Q: A tryptophan sits on a helix of the target, near a loop bearing an aspartate and cysteines. The protein is a flatworm (Platyhelminthes) cytoplasmic polyadenylation element-binding protein ZZ domain-containing protein, possibly just one domain of it.

Target: MRPGAQRPDAKWTVFIGALHGMITAEALCAIMNDLFGNVVFSALDTDKYKYPIGSGRVSFSSHKSYMRAVTANFVDVRTPKFSKTIQIDPYLEDSVCNHCNVYPGLYFCRALDCFQYFCPSCWQLWHNSAELLYNHKPLRRTIKPITERS

Starting minibinder, 84 residues: NPSRILRNQAEGFSRRVEILAEIRPQFSRKELIELVSSMLIVARFLARFVRENGGDGDSEEVREILAELDSAMESLREILRSLQ

Structure prediction before any mutation:
């Protein structure tokens, strides 16, 4: 599997943060595949000079592998050359609020009991409905500036 | 389609319950109790939402969706009992 060969849809994709500076996409793939299985894509994020910035993306072919990875959240990676705790976040896409199905789902709740997109209003209504939901924190969708070709 | 949205929500919830059963060693006992309790609350809210928004009320699809949520809730209760 290689960066850029057959880029899958954002489905079952995670962001990986806090990567060691010398890790390669191949090493990231091997690590994630050993831990969770079914990796089909991996890539490192780079700055404008093409140097790694400590994050990357990994896609799975299996919902189970994806959920295992997202739920793990932080993983200790120990190799002969380094030891590092990496951060695993869900990759977020454009979506409507899964609660009202009307407004954009600007927030995402990564908690296993919720695991869905919310508009700001539905976030408040839902997470105030029970004390066990109060401590959930929204993830905001990452929005890149787009010079759209229209 | 409202019925597909409701079914997707129930199926998504059921899949997360199945996954929880497989990954429960990743949680401490306290974390797992709190998570399962929270998921039971979510399941009851979803069931109420399905009853209130399931079209003409007693369709076979609504009953199938509710049965799936009930099965997921039974799985969650079993996990909770094993922890207490």
């Amino acid at each position: 599997m290689r960066p850029g060969a057959q880029r899958p849809d954002a489905k079952w994709t995670v962001f990986i943060g806090a990567l060691h500076g010398m890790i390669t996409a191949e090493a990231l793939c091997a690590i994630m595949n050993d831990l969770f299985g079914n990796v089909v894509f991996s890539a490192l994020d780079t700055d404008k000079y093409k140097y790694p910035i400590g994050s990357g993306r990994v896609s799975f072919s299996s919902h189970k592998s994806y959920m295992r990875a997202v739920t793990a959240n932080f993983v200790d990676v120990r190799t002969p050359k380094f030891s590092k705790t990496i951060q695993i976040d869900p990759y977020l896409e454009d979506s409507v609020c899964n609660h009202c199905n009307v407004y954009p789902g600007l927030y995402f709740c990564r908690a296993l009991d919720c695991f869905q997109y919310f508009c700001p209003s539905c976030w408040q209504l839902w997470h105030n409905s029970a004390e066990l939901l109060y401590n959930h924190k929204p993830l905001r969708r990452t929005i890149k500036p787009i010079t759209e070709r229209s | 389609n409202p019925s597909r949205i409701l079914r997707n929500q129930a199926e998504g919830f059921s899949r997360r319950v199945e996954i929880l059963a497989e990954i429960r060693p990743q949680f401490s006992r306290k974390e797992l109790i709190e998570l399962v309790s929270s998921m039971l609350i979510v399941a009851r809210f979803l069931a109420r939402f399905v009853r209130e928004n399931g079209g003409d009320g007693d369709s076979e699809e609504v009953r199938e969706i509710l049965a799936e949520l009930d099965s997921a809730m039974e799985s969650l209760r079993e996990i909770l009992r094993s922890l207490q």

How does the binder sit?

A: Its first helix runs past the target's Asn101, Phe115 and Lys64 to Thr71, while its second covers the target's Asp113 and that tryptophan, Trp126. All structures and effects here are computed by prediction, not measured.

Q: How would I19M, in the first helix, change engagement with the target?

A: It weakens predicted engagement. Methionine keeps isoleucine's contacts with the target's Lys64 and Met67 and adds His63, but binder Glu22 loses its salt bridge to Lys64, which may offset the gain.

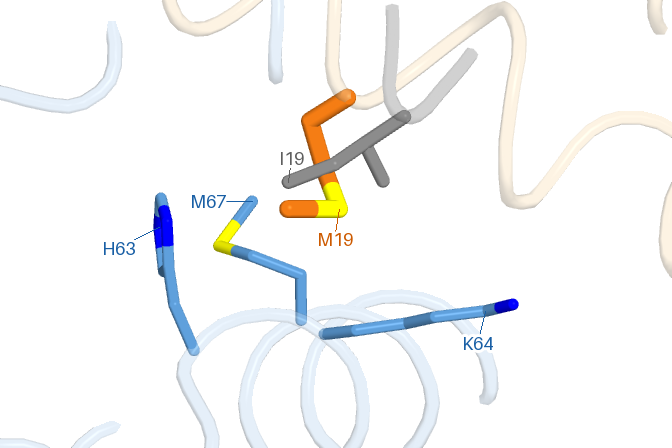
I19M beside target His63, Lys64 and Met67, with the old side chain gray, the new one orange and target residues blue. These views use one predicted model apiece and draw its polar contacts as dashes; the text follows the consensus of the predictions, so the two can differ.

Q: Do I5T and R16V, both in the first helix, leave binding intact?

A: No, predicted binding suffers badly, and the binder cannot be placed reliably. Its Ile5 lay against target Asn101, and its Arg16 hydrogen-bonded to the backbone of target Leu112 and Cys114. Valine's side chain cannot make those bonds, a plausible but unisolated cause.

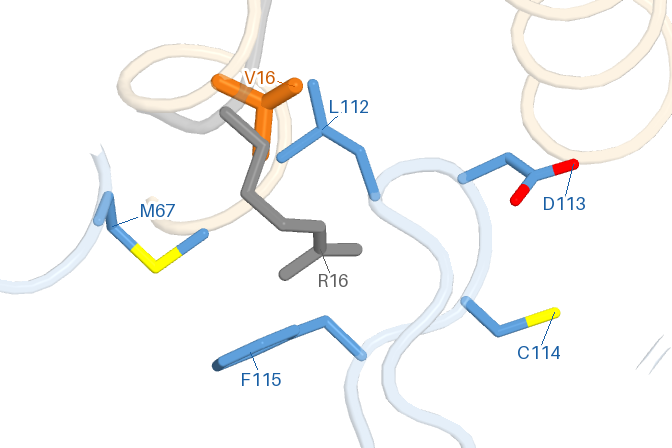
R16V laid onto the earlier pose, near target Leu112, Cys114 and Phe115.

Q: True or false: F13M with S38Q strengthens binding.

A: False; predicted binding is far weaker, and the pose is uncertain. Binder Phe13 only grazed target Asp113, whereas Ser38, in the second helix, hydrogen-bonded to it. Glutamine may be too long for that spot.

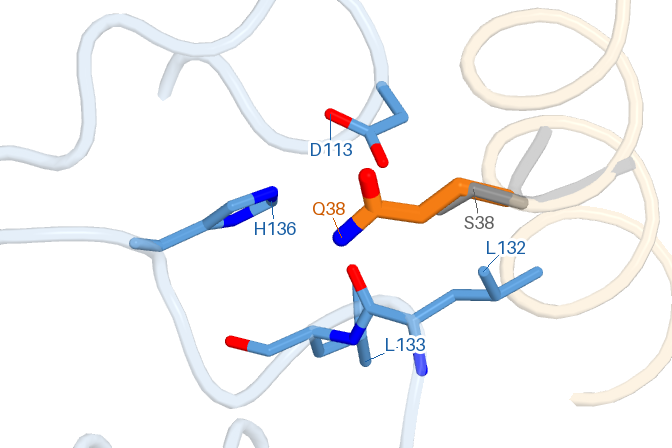
S38Q laid onto the earlier pose, near target Asp113 and Leu132.

Q: Is S38R with V42Y an improvement or a regression?

A: A predicted regression, with no dependable pose. Arginine might seem suited to the target's acidic Asp113, but both replacements add bulk where the binder's small Ser38 and Val42 met it, so crowding is possible.

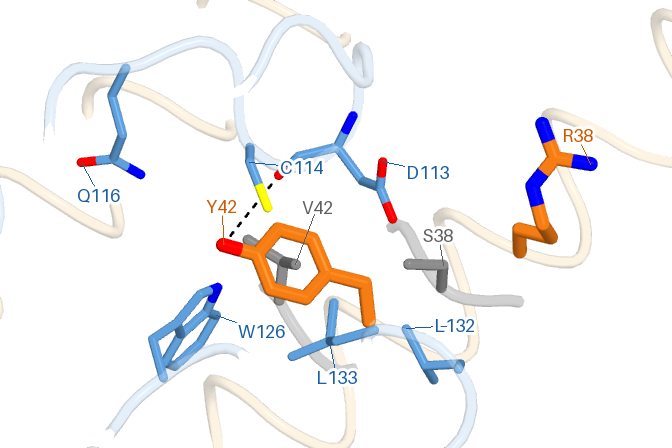
V42Y and S38R near target Asp113, Trp126 and Leu132.

Q: Verdict on I5V, Q26N, S38M and F45L together?

A: Detrimental in the prediction, and the placement is unreliable. Methionine gives up the serine's hydrogen bond to target Asp113, but any of these replacements could contribute.

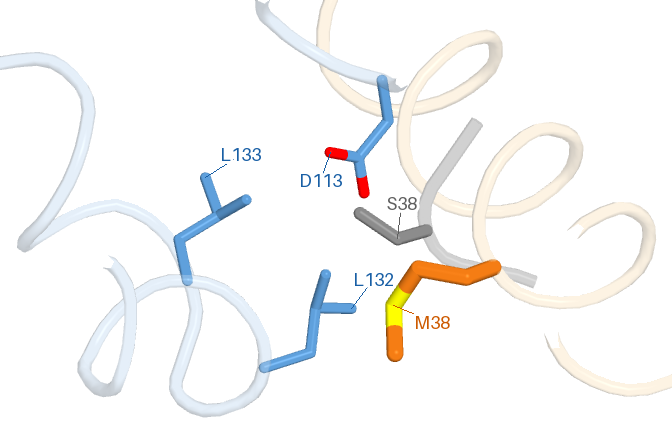
S38M near target Asp113 and Leu132.

Q: What do I23V and L35K do to engagement?

A: They are expected to weaken it. Binder residue 23 shifts from target Thr71 to Arg68. In the second helix, Leu35 rested on target Leu112 and Asp113, while lysine finds no stable partner, perhaps because this spot favors a nonpolar side chain.

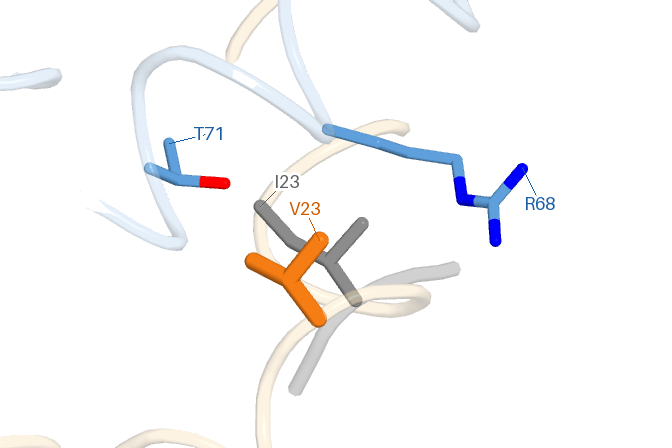
I23V near target Arg68 and Thr71.

Q: Does P25D, late in the first helix, preserve binding?

A: Yes, and it improves predicted binding, making this design the current lead. Proline had no lasting contact, while aspartate forms a salt bridge with target Arg68. Binder Glu22 and Gln26 also gain hydrogen bonds to that arginine, although Glu22 loses its bridge to target Lys64. Removing proline may also relax the helix.

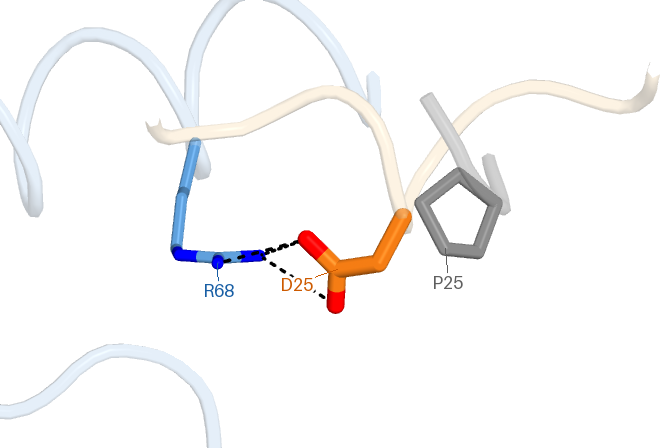
P25D beside target Arg68.

Q: True or false: F27L, in the loop after that helix, strengthens binding.

A: False; modelled binding gets weaker. Phenylalanine lay against target Thr71, which leucine hardly reaches, so the larger ring seems useful.

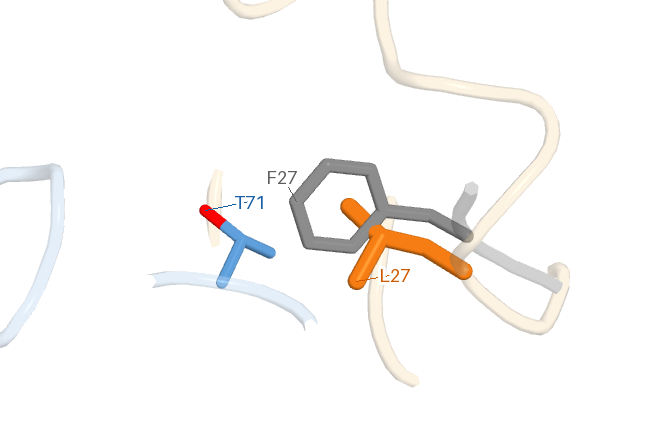
F27L beside target Thr71.

Q: Is Q9G with L35Y a step up or down from the current lead?

A: A large step down in the prediction. Glycine loses binder Gln9's hydrogen bond to the backbone of target Asn98 and may loosen the first helix. Tyrosine keeps leucine's contact with target Leu112 but not Asp113. Either could be responsible.

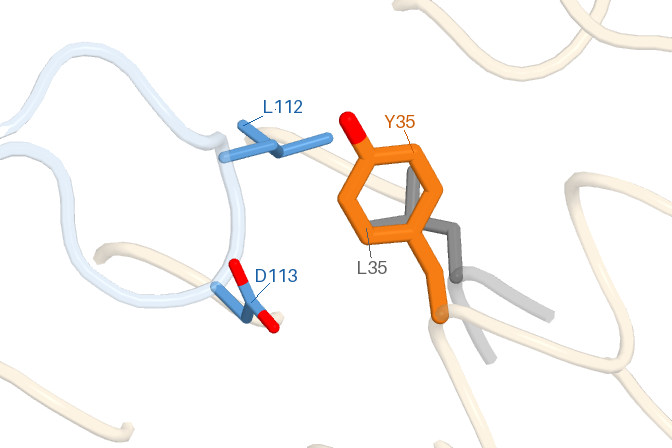
L35Y near target Leu112 and Asp113.

Q: Verdict on Q26N alone?

A: Predicted to be detrimental. Binder Gln26 hydrogen-bonded to both the backbone and side chain of target Arg68. The shorter asparagine bonds to target Thr71 instead, and binder Asp25 loses its salt bridge. Glutamine's reach appears to matter.

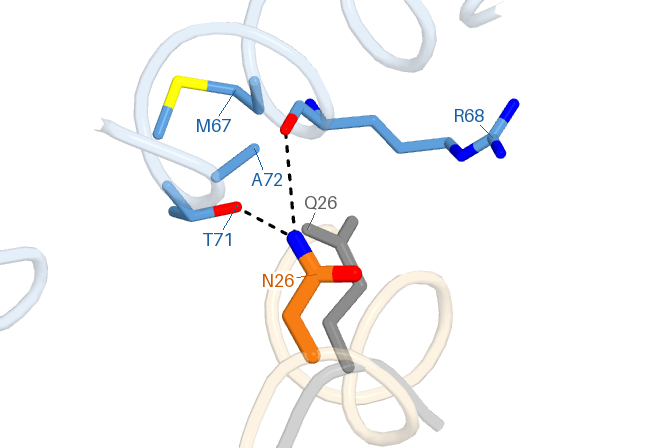
Q26N near target Arg68 and Thr71.

Q: How would S37L and F45L, in the second helix, change engagement?

A: They strengthen predicted engagement and become part of the current lead. Binder residue 37 only brushes target Leu132 either way. Phe45 lay on target Ser129 and Ala130; leucine meets Ser129 and Trp126, and binder Leu46 now reaches Trp126 too. Better packing on the tryptophan may outweigh the loss of binder Asp25's salt bridge, though neither replacement is tested alone.

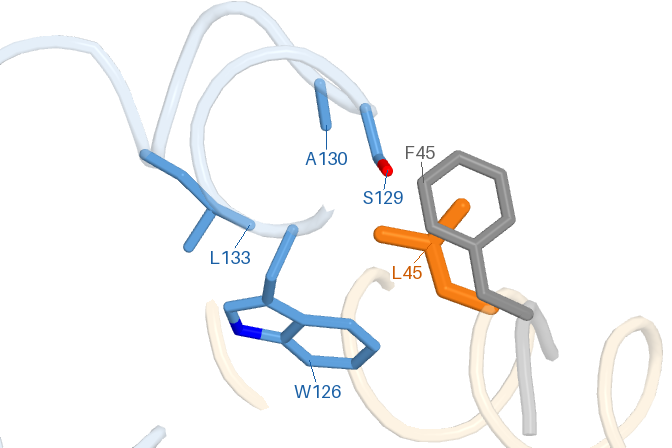
F45L near target Trp126, Ser129 and Ala130.

Q: Does binding survive R16E with L35I?

A: It is predicted to be severely impaired, with no trustworthy pose. Glutamate cannot donate arginine's hydrogen bonds to the target backbone, and it brings negative charge near target Asp113. Isoleucine might also fit differently against target Leu112.

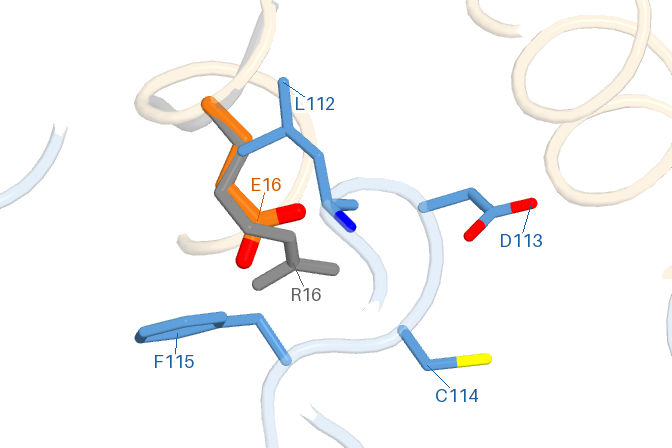
R16E laid onto the earlier pose, near target Leu112, Asp113 and Cys114.

Q: True or false: I41M, in the second helix, strengthens binding.

A: False; predicted binding is essentially unchanged. Both nonpolar side chains rest on target Leu132, and the current lead keeps isoleucine.

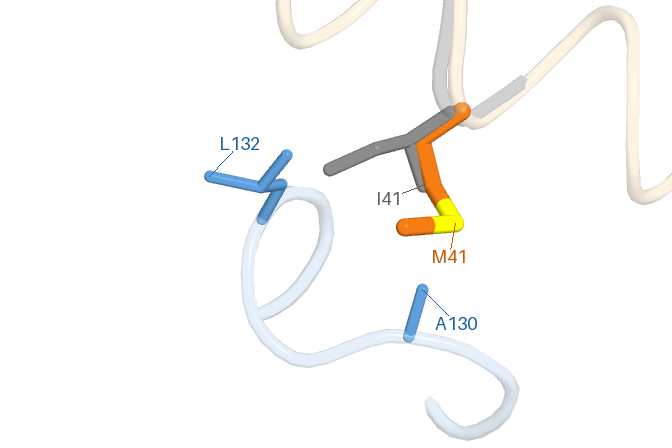
I41M near target Ala130 and Leu132.

Q: Is I19M with M39F an improvement or a regression?

A: A predicted improvement, and both are carried forward. Binder residue 19 touches target His63, Lys64 and Met67 before and after. In the second helix, phenylalanine keeps methionine's contact with target Asp113 and adds Leu112, while binder Arg16 shifts from Leu112 toward Cys114. I19M alone hurt the starting design, which hints that the ring helps, but the background has changed since.

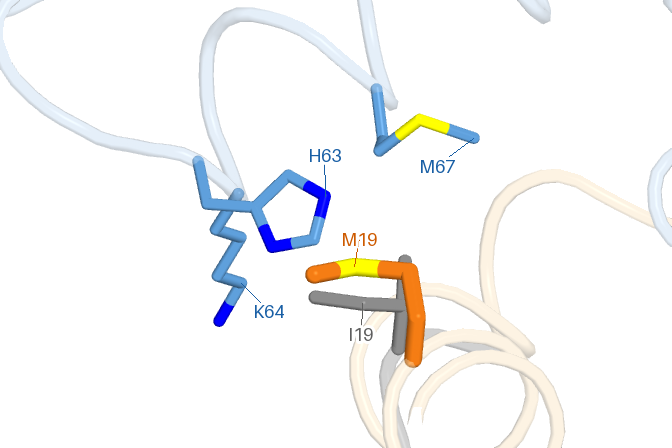
I19M near target His63, Lys64 and Met67.

Q: Verdict on I5M, M19K, Q26K and S38A?

A: Strongly detrimental as modelled, leaving the pose unresolved. The lysines put positive charge near the target's Lys64 and Arg68, and alanine cannot hydrogen-bond to its Asp113 as serine did. The blame cannot be divided.

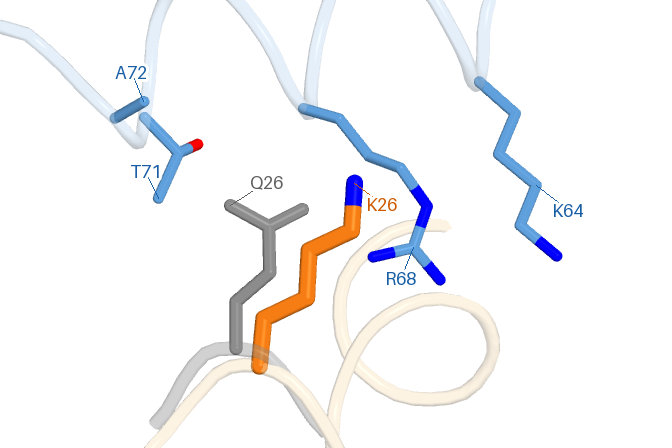
Q26K laid onto the earlier pose, near target Lys64 and Arg68.

Q: How would I5V, I33R, F49R and E74D affect engagement?

A: They strengthen it in the prediction, giving a new current lead. Valine keeps isoleucine's contact with target Asn101, and binder residues 33 and 74 make no stable target contact before or after. In the second helix, Phe49 only skimmed target His99, whereas arginine lies against it and hydrogen-bonds to its backbone. That is a plausible source of the gain, though not isolated.

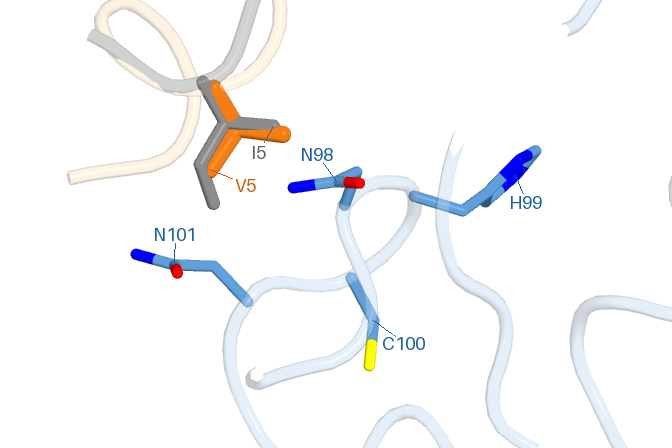
I5V near target His99, Cys100 and Asn101.

Q: Do D25N, F27V, I41A and R49H leave binding intact?

A: No, predicted binding falls sharply. Binder residue 25 has no firm contact either way, but the other side chains shrink and withdraw: valine from target Thr71 and Leu112, alanine from Leu132, and histidine from His99. Binder Gln9 also trades its bonds to target Asn98 and Gln116 for one to His99. The losses probably add up.

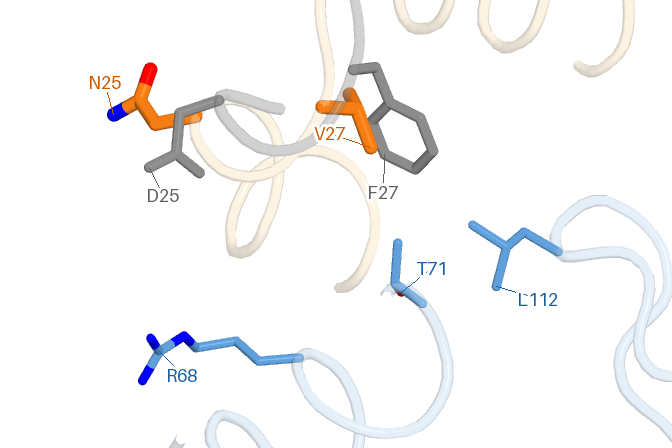
F27V and D25N near target Arg68, Thr71 and Leu112.

Q: Which design comes out best overall?

A: The one carrying I5V, I19M, P25D, I33R, S37L, M39F, F45L, F49R and E74D. It is predicted to bind far better than the start, with a confidently modelled interface.

Final sequence: NPSRVLRNQAEGFSRRVEMLAEIRDQFSRKELRELVLSFLIVARLLARRVRENGGDGDSEEVREILAELDSAMDSLREILRSLQ

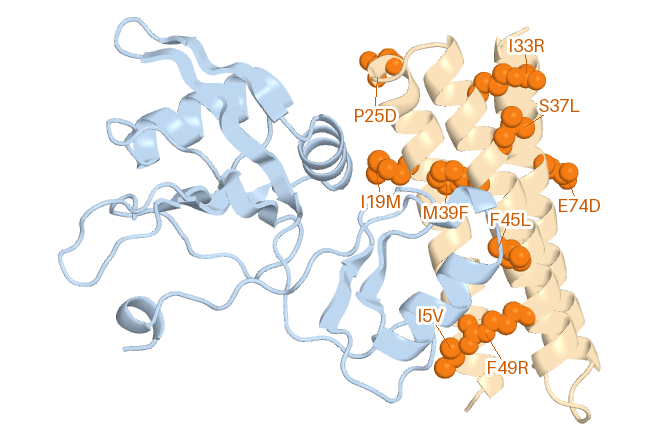
The final complex, with the target pale blue, the binder pale orange and side chains that differ from the start as orange spheres.

Q: What does this target want from a binder?

A: The predictions favor long hydrogen-bond donors that reach the target's backbone: binder Gln9 to Asn98, Arg16 to Leu112 and Cys114, Gln26 to Arg68, and Arg49 to His99. They also favor the small, polar Ser38 against target Asp113, and aspartate over proline at binder position 25, although its salt bridge does not persist.

Nonpolar packing supplies the rest. Binder Phe27 and Phe39 cover target Leu112, while Val42, Leu45 and Leu46 gather on Trp126. Binder Met19 lies on target Met67, and isoleucine or methionine at 41 suits target Leu132.

The clearest things to avoid are shortening binder residues 26 and 27, since each lowers predicted binding alone. Designs that replace Arg16, Leu35 or Ser38, or put lysines facing the target's Lys64 and Arg68, also fare worse, though always with other replacements present.